A tryptophan on one of the target's helices gives this site its most distinctive side chain, amid a mix of charged and nonpolar neighbors. The target is a DUF2508 domain-containing protein from Bacillota, possibly just one domain of it, and the binder is an antibody Fv.

Target: MPKTAAREQHVNASDLSPEQQKLLRDVLKAREEWRAAHSYFNNASDPALVDHAILLLEAAERKYMFLLKEAKAQGLTVDAF

Starting design: VH: QVQLVQSGAEVKKPGSSVKVSCKASGYSITLLYSHWVRQAPGQGLEWMGWIDADYDETQYNEKFKGRVTITADKSTSTAYMELSSLRSEDTAVYYCARGLSFILYWGQGTTVTVSS VL: DIQMTQSPSSLSASVGDRVTITCKASQNNIRLFAWYQQKPGKAPKSLISSASTLQSGVPSRFSGSGSGTDFTLTISSLQPEDFATYFCQQLVGGLITFGQGTKVEIK

Modelled complex:
Amino acid sequence: MPKTAAREQHVNASDLSPEQQKLLRDVLKAREEWRAAHSYFNNASDPALVDHAILLLEAAERKYMFLLKEAKAQGLTVDAF
Amino acid sequence: QVQLVQSGAEVKKPGSSVKVSCKASGYSITLLYSHWVRQAPGQGLEWMGWIDADYDETQYNEKFKGRVTITADKSTSTAYMELSSLRSEDTAVYYCARGLSFILYWGQGTTVTVSS
Amino acid sequence: DIQMTQSPSSLSASVGDRVTITCKASQNNIRLFAWYQQKPGKAPKSLISSASTLQSGVPSRFSGSGSGTDFTLTISSLQPEDFATYFCQQLVGGLITFGQGTKVEIK
């Protein structure tokens, strides 16, 4: 079995502070929120809804990128999820 | 520190295919889209497509009409772009890039030359 | 497909000048704009996202503004290292389109 996969799962769950665990959960939640906003934007056809979809996508993307950068700055391995 | 390292330069004959690789470090390939952008000599940037490696979902520039295939290998954190039925006008530098709606990180580029 | 018109295609300016580059969408005025810098022989570098948000490490002399179909990149005081080609980018329906580029030459 690959040693890297086993170590990443241990590092993700048992070795992190409660605050770091929350940050990782927030990153993954923000990714899903971004994906939903991206899908909404890609499928919006009503011009009034397109403007709304742009704002939602920009906000979701900024939030996700902010949280990714915070996790990386703390040395957290997000890909272990 | 995010790094994108691409495979080396290639010389191809018309009608053949090329597959360029892009190994990512710093962020998992599943956390950001992998984009491919090319630039012909003396020309501007041309977006080719993206892959969301987490969901194995792609979108392509219609200009390439079934000639481009973008894939990802999560176990090696590597994205691939394959362009088939090559023509001389496909001579360009091919960049991999990482981001979401906006590109944040760029690979060093891979020169592909198509000549008989 | 949506086309981007970037102007000027080239310009010459002196160190210290204020430089403005514009980018205009032709139709379907989607406003998700970004700006990239590319120096000769190098990969592009991301400067600005979401029309006005500077990327990390980008000097404050760079700024972006605009909405609708018209977006600008401004260099408030041109420096020798700003000699480069600049590209705008928009996103419409999941598709990325780049402007044709603006080459900035230092006199």

All structures here are predicted, and every binding outcome is computed from them rather than measured. Numbering runs sequentially along each chain. Antibody residues are marked heavy or light; unmarked ones, such as that tryptophan, W34, are the target's. Each round edits the template, the best design so far.

## Round 1: light L91F

Light L91, in CDR-L3, rests against F41. Per the model, light L91F probably lowers affinity for the target. The variant has no reliable pose, so crowding by the larger ring is only a guess. The template stands.

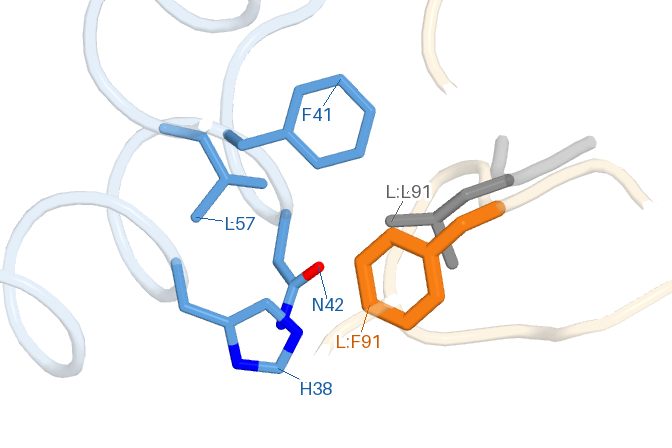
Light L91F near H38, F41, N42 and L57, with the old side chain gray, the new one orange and the target's residues blue. Throughout, dashed lines are the polar contacts of just the one model drawn; some don't hold up in repeat predictions, and the text doesn't count them.

## Round 2: heavy Y55H

Heavy Y55, in CDR-H2, hydrogen-bonds to E32 and lies against R35. Introduce heavy Y55H and what you get is no real shift in predicted binding. Histidine keeps the packing and hydrogen-bonds to R35 instead, while heavy D54 loses its salt bridge there. The changes may cancel, and the edit is dropped.

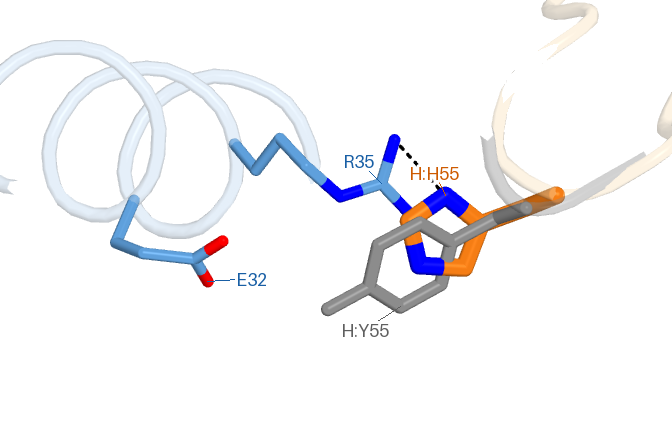
Heavy Y55H beside E32 and R35.

## Round 3: heavy Y55W and L100R

Heavy Y55W enlarges the ring beside E32 and R35, while heavy L100R replaces a CDR-H3 leucine nestled among W34, E61, Y64 and M65. The pair, compared with the template, is predicted to reduce affinity sharply. No dependable pose emerges. Burying a charge among largely nonpolar neighbors could be costly, but the tryptophan may also contribute. Neither edit stays.

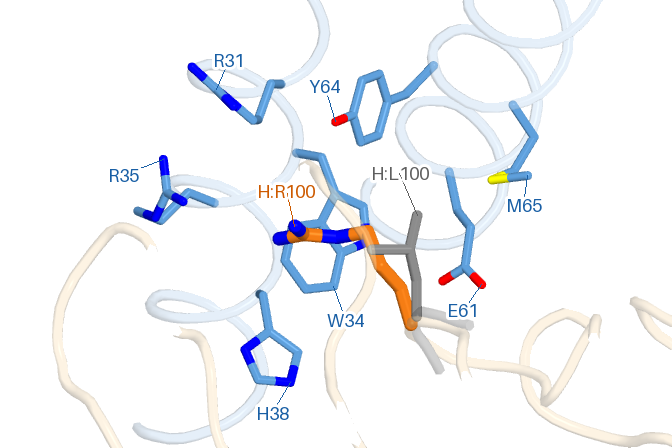
Heavy L100R, laid onto the earlier design's pose, with R31, W34, R35, H38, E61, Y64 and M65.

## Round 4: light T53S and L91F

Light T53, in CDR-L2, hydrogen-bonds to R62, and light L91 touches F41. The light T53S/L91F variant's predicted affinity probably sinks below the template's. The pose is again uncertain. Light L91F alone behaves similarly, so the discarded pair says little about serine.

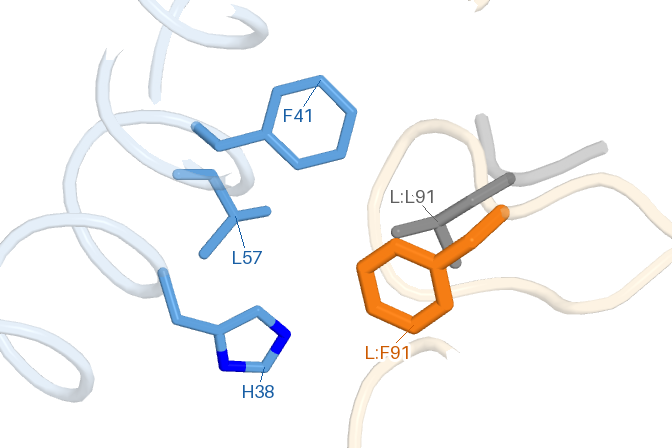
Light L91F with H38, F41 and L57.

## Round 5: heavy D52E and Y55R

Heavy D52 forms a salt bridge with R35, and heavy Y55 contacts E32 and R35. Per the model, heavy D52E with Y55R probably boosts affinity. Glutamate keeps the bridge, and arginine adds one to E32 while lying against the like-charged R35. Heavy D54 loses its bridge to R31 and its unfavorable closeness to E32, and heavy G26 loses a backbone hydrogen bond to K72. Better charge matching may explain the gain. This pair becomes the template.

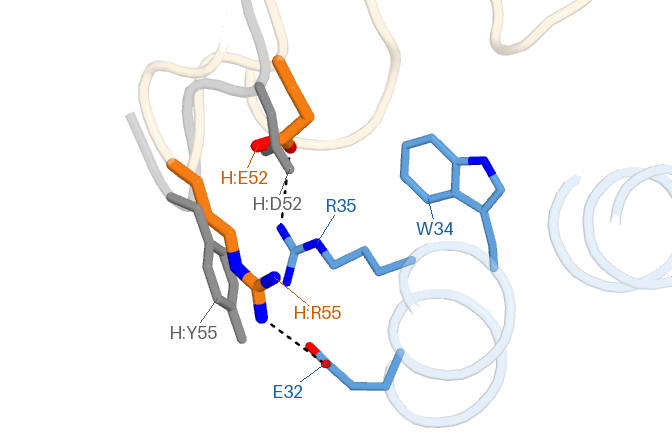
Heavy Y55R and D52E with E32, W34 and R35.

## Round 6: heavy L104D and light V92F

Heavy L104, in CDR-H3, leans on M65; light V92, in CDR-L3, has no lasting target contact. Introduce heavy L104D with light V92F and the predicted result is improved binding. The aspartate only grazes M65, and the phenylalanine only brushes F41. Heavy D54 regains R31, while heavy Y27 leaves L68 and K72. These contacts do not clearly explain the gain. Both edits carry forward.

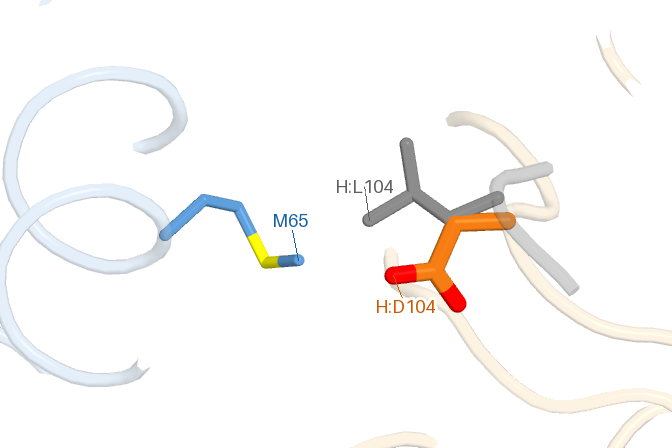
Heavy L104D beside M65.

## Round 7: heavy S28T and D104L

Heavy S28, in CDR-H1, holds no steady contact, and heavy D104 skims M65. Heavy S28T with D104L is predicted to reduce affinity relative to the template. Leucine again packs against M65, threonine lightly meets T77, V78 and D79, and heavy Y27 returns to K72. Added contact evidently need not help, though neither edit can be singled out. Both are dropped.

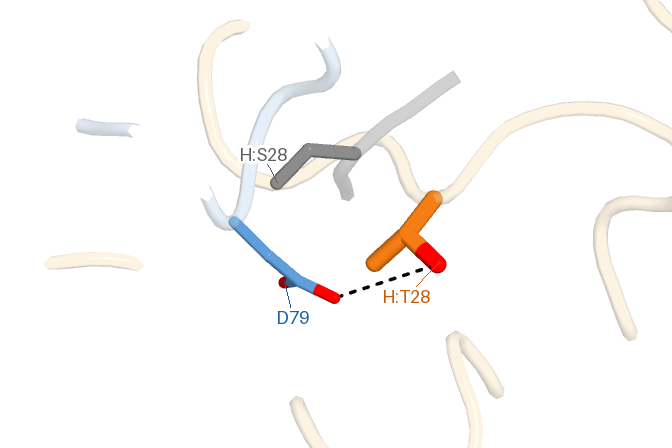
Heavy S28T near D79, with the old binder laid onto the new pose.

## Round 8: heavy Y27F and L32W

In CDR-H1, heavy Y27 now lacks a stable contact, while heavy L32 covers M65 and L68. The heavy Y27F/L32W variant's modelled affinity probably stays level with the template's. Phenylalanine remains unengaged, tryptophan meets the same partners as leucine, and heavy L31 picks up R31. The patch seems to accept extra bulk without rewarding it. The template stands.

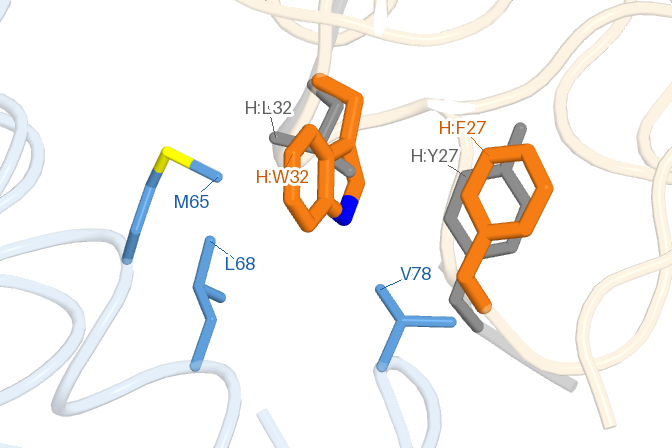
Heavy L32W and Y27F with M65, L68 and V78.

## Round 9: heavy L31F

Heavy L31 touches L68 and F81, and its backbone hydrogen-bonds to Y64. Per the model, heavy L31F probably does not alter affinity. The ring keeps that bond and L68, gives up F81, and reaches V27, L28, R31, Y64 and V78. Leucine may already supply enough nonpolar cover, and it stays.

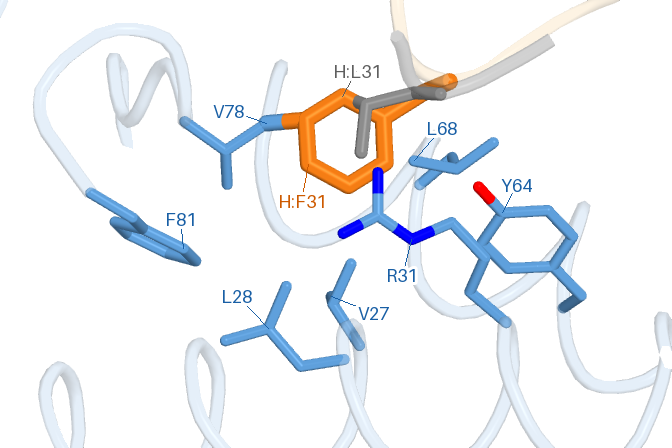
Heavy L31F among V27, L28, R31, Y64, L68, V78 and F81.

## Round 10: light L32Q and G93D

Light L32, in CDR-L1, sits against I54, L57 and E58; light G93 brushes F41 and N42. Introduce light L32Q with G93D and what follows is a steep decline in predicted binding. The pose shifts, leaving glutamine just grazing E58 and E61 and aspartate unengaged. Light R31 gains L57 and E61, but heavy T30 and D54 lose R31, and heavy R55 loses E32. Lost nonpolar packing or lost glycine flexibility could be responsible. Neither edit is kept.

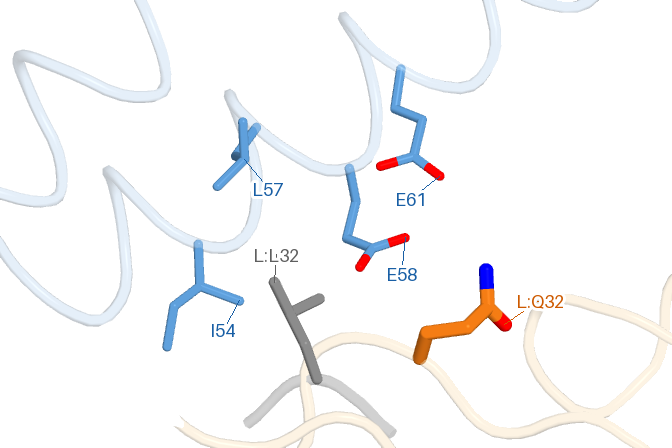
Light L32Q with I54, L57, E58 and E61.

## Round 11: heavy Y33L

Heavy Y33, in CDR-H1, lies against W34 and H38 and hydrogen-bonds to the latter. Heavy Y33L, compared with the template, is predicted to enhance affinity. Leucine keeps only the W34 contact, and heavy E52 now packs there too. The smaller side chain may let its neighbor settle against the tryptophan. This becomes the template.

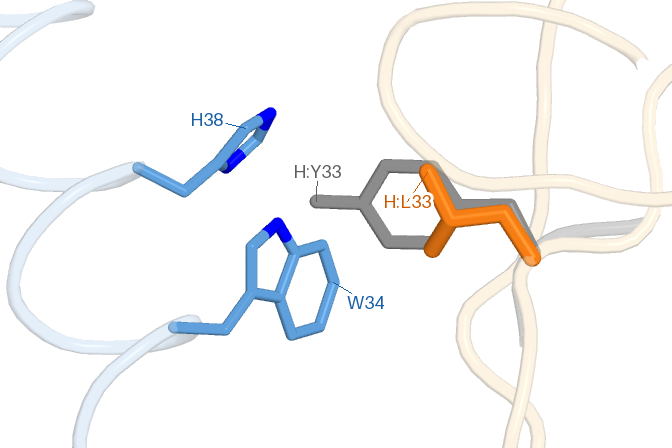
Heavy Y33L with W34 and H38.

## Round 12: heavy R55Y

Heavy R55 lies against R35, now without a steady bridge to E32. The heavy R55Y variant's predicted affinity probably falls below the template's. Tyrosine packs against and hydrogen-bonds to R35, and heavy L31 trades L68 for V78. Heavy E52 loses W34, and light G94 loses its backbone hydrogen bond to N42. Arginine is retained; it may support the wider fit despite the like charge nearby.

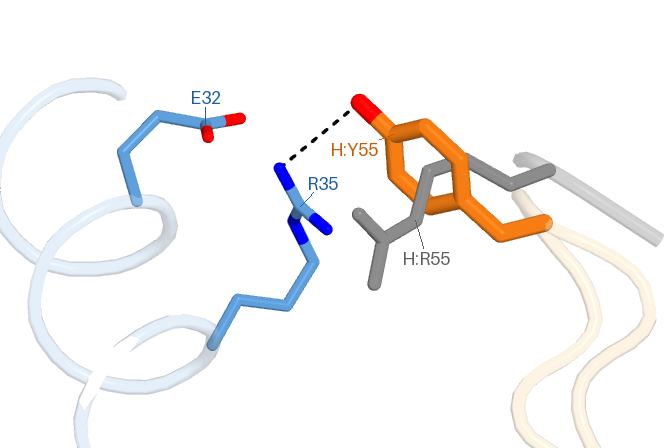
Heavy R55Y beside E32 and R35.

## Round 13: heavy R55Y and light I30Y

Heavy R55 flanks R35, while light I30, in CDR-L1, makes no lasting contact. Per the model, heavy R55Y with light I30Y probably lowers affinity greatly. Heavy Y55 rests on R35, and light Y30 hydrogen-bonds to D51 and packs against it and I54. Light R31 bridges to E58, light L32 trades E58 for F41, and light G94 loses N42. The drop exceeds that of heavy R55Y alone, suggesting that light Y30 unsettles its neighbors. The template stands.

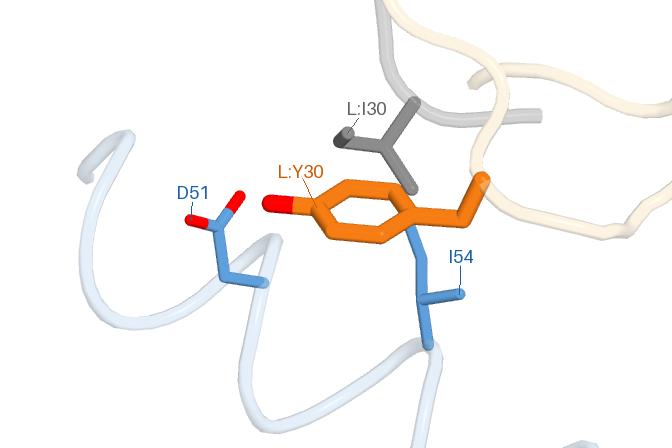
Light I30Y near D51 and I54, with the old binder laid onto the new pose.

## Round 14: heavy S101T

Heavy S101, in CDR-H3, hydrogen-bonds to E61 through both backbone and side chain. Introduce heavy S101T and predicted binding hardly shifts. Threonine preserves both bonds and adds packing against E61, while heavy E52 loses W34. The shared hydroxyl probably makes the two interchangeable, and serine stays.

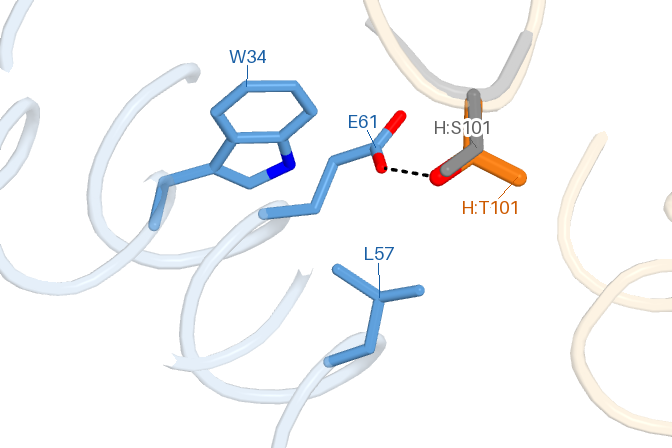
Heavy S101T with W34, L57 and E61.

## Round 15: heavy L31I and R55Y

Heavy L31 contacts Y64, L68 and F81, and heavy R55 adjoins R35. Heavy L31I with R55Y is predicted to reduce affinity far below the template's. Isoleucine keeps only the backbone bond to Y64, and tyrosine rests on R35. Light S50 gains a hydrogen bond to E58, but heavy E52 loses W34, light T53 loses R62 and light G94 loses N42. Branching near the backbone may spoil isoleucine's fit, compounding the cost of heavy R55Y. Both are dropped.

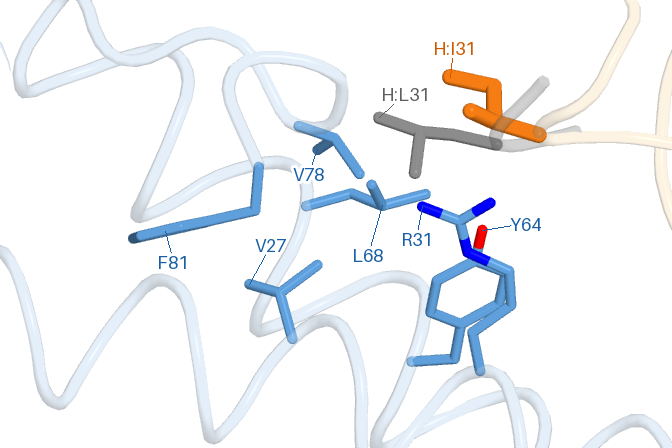
Heavy L31I among V27, R31, Y64, L68, V78 and F81.

## Round 16: heavy L100F and light I30T

Heavy L100 fits among W34, E61, Y64 and M65; light I30 has no steady partner. The heavy L100F/light I30T variant's modelled affinity probably sinks far below the template's. Phenylalanine keeps those neighbors and threonine remains unengaged. Heavy L31 trades F81 for V78, heavy L32 loses L68, and heavy D54 loses R31 while packing closer to R35. The ring may wedge nearby loops out of place, though threonine could instead disturb CDR-L1. Neither edit stays.

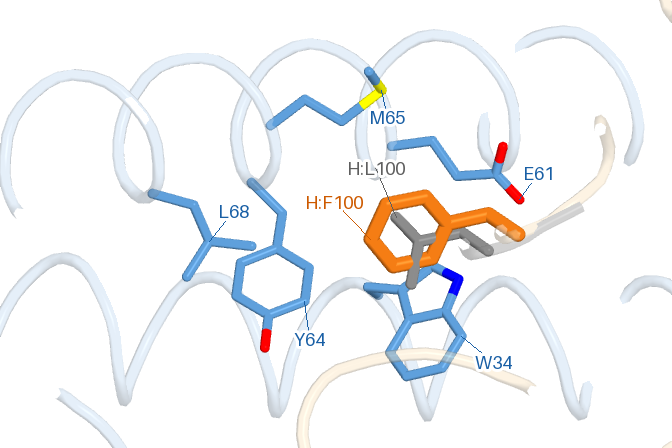
Heavy L100F with W34, E61, Y64, M65 and L68.

## What this target wants

The best design is the template from round 11, carrying heavy Y33L, D52E, Y55R and L104D plus light V92F. It has a confident modelled interface and is predicted to bind far better than the start.

Final design: VH: QVQLVQSGAEVKKPGSSVKVSCKASGYSITLLLSHWVRQAPGQGLEWMGWIEADRDETQYNEKFKGRVTITADKSTSTAYMELSSLRSEDTAVYYCARGLSFIDYWGQGTTVTVSS VL: DIQMTQSPSSLSASVGDRVTITCKASQNNIRLFAWYQQKPGKAPKSLISSASTLQSGVPSRFSGSGSGTDFTLTISSLQPEDFATYFCQQLFGGLITFGQGTKVEIK

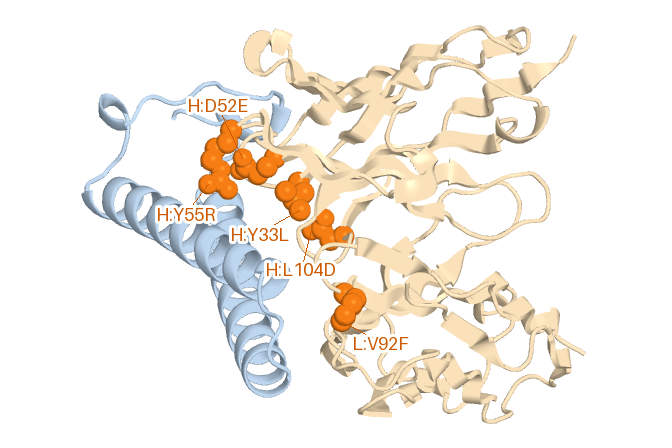
The final complex, with the target pale blue, the binder pale orange and side chains that differ from the start as orange spheres.

The predictions favor moderately sized nonpolar side chains: heavy L33 and L100 around W34, heavy L31 and L32 over L68, light L32 against I54 and L57, and light L91 against F41. Heavy W50 covers H38. Heavy positions 31 and 32 also tolerate aromatics, without evident gain.

On the polar side, the favored design places acidic heavy E52 and D54 toward R35 and R31, arginine at heavy 55, and a small hydroxyl side chain at heavy 101 for E61. Light T53 hydrogen-bonds to R62, while the backbones of heavy T30, heavy L31 and light G94 engage R31, Y64 and N42.

The predictions argue against phenylalanine at light 91 and a return to tyrosine at heavy 33 or 55. On evidence from paired edits only, they also discourage charge or bulk at heavy 100, isoleucine at heavy 31, polar replacements at light 32 and 93, and changes at light 30.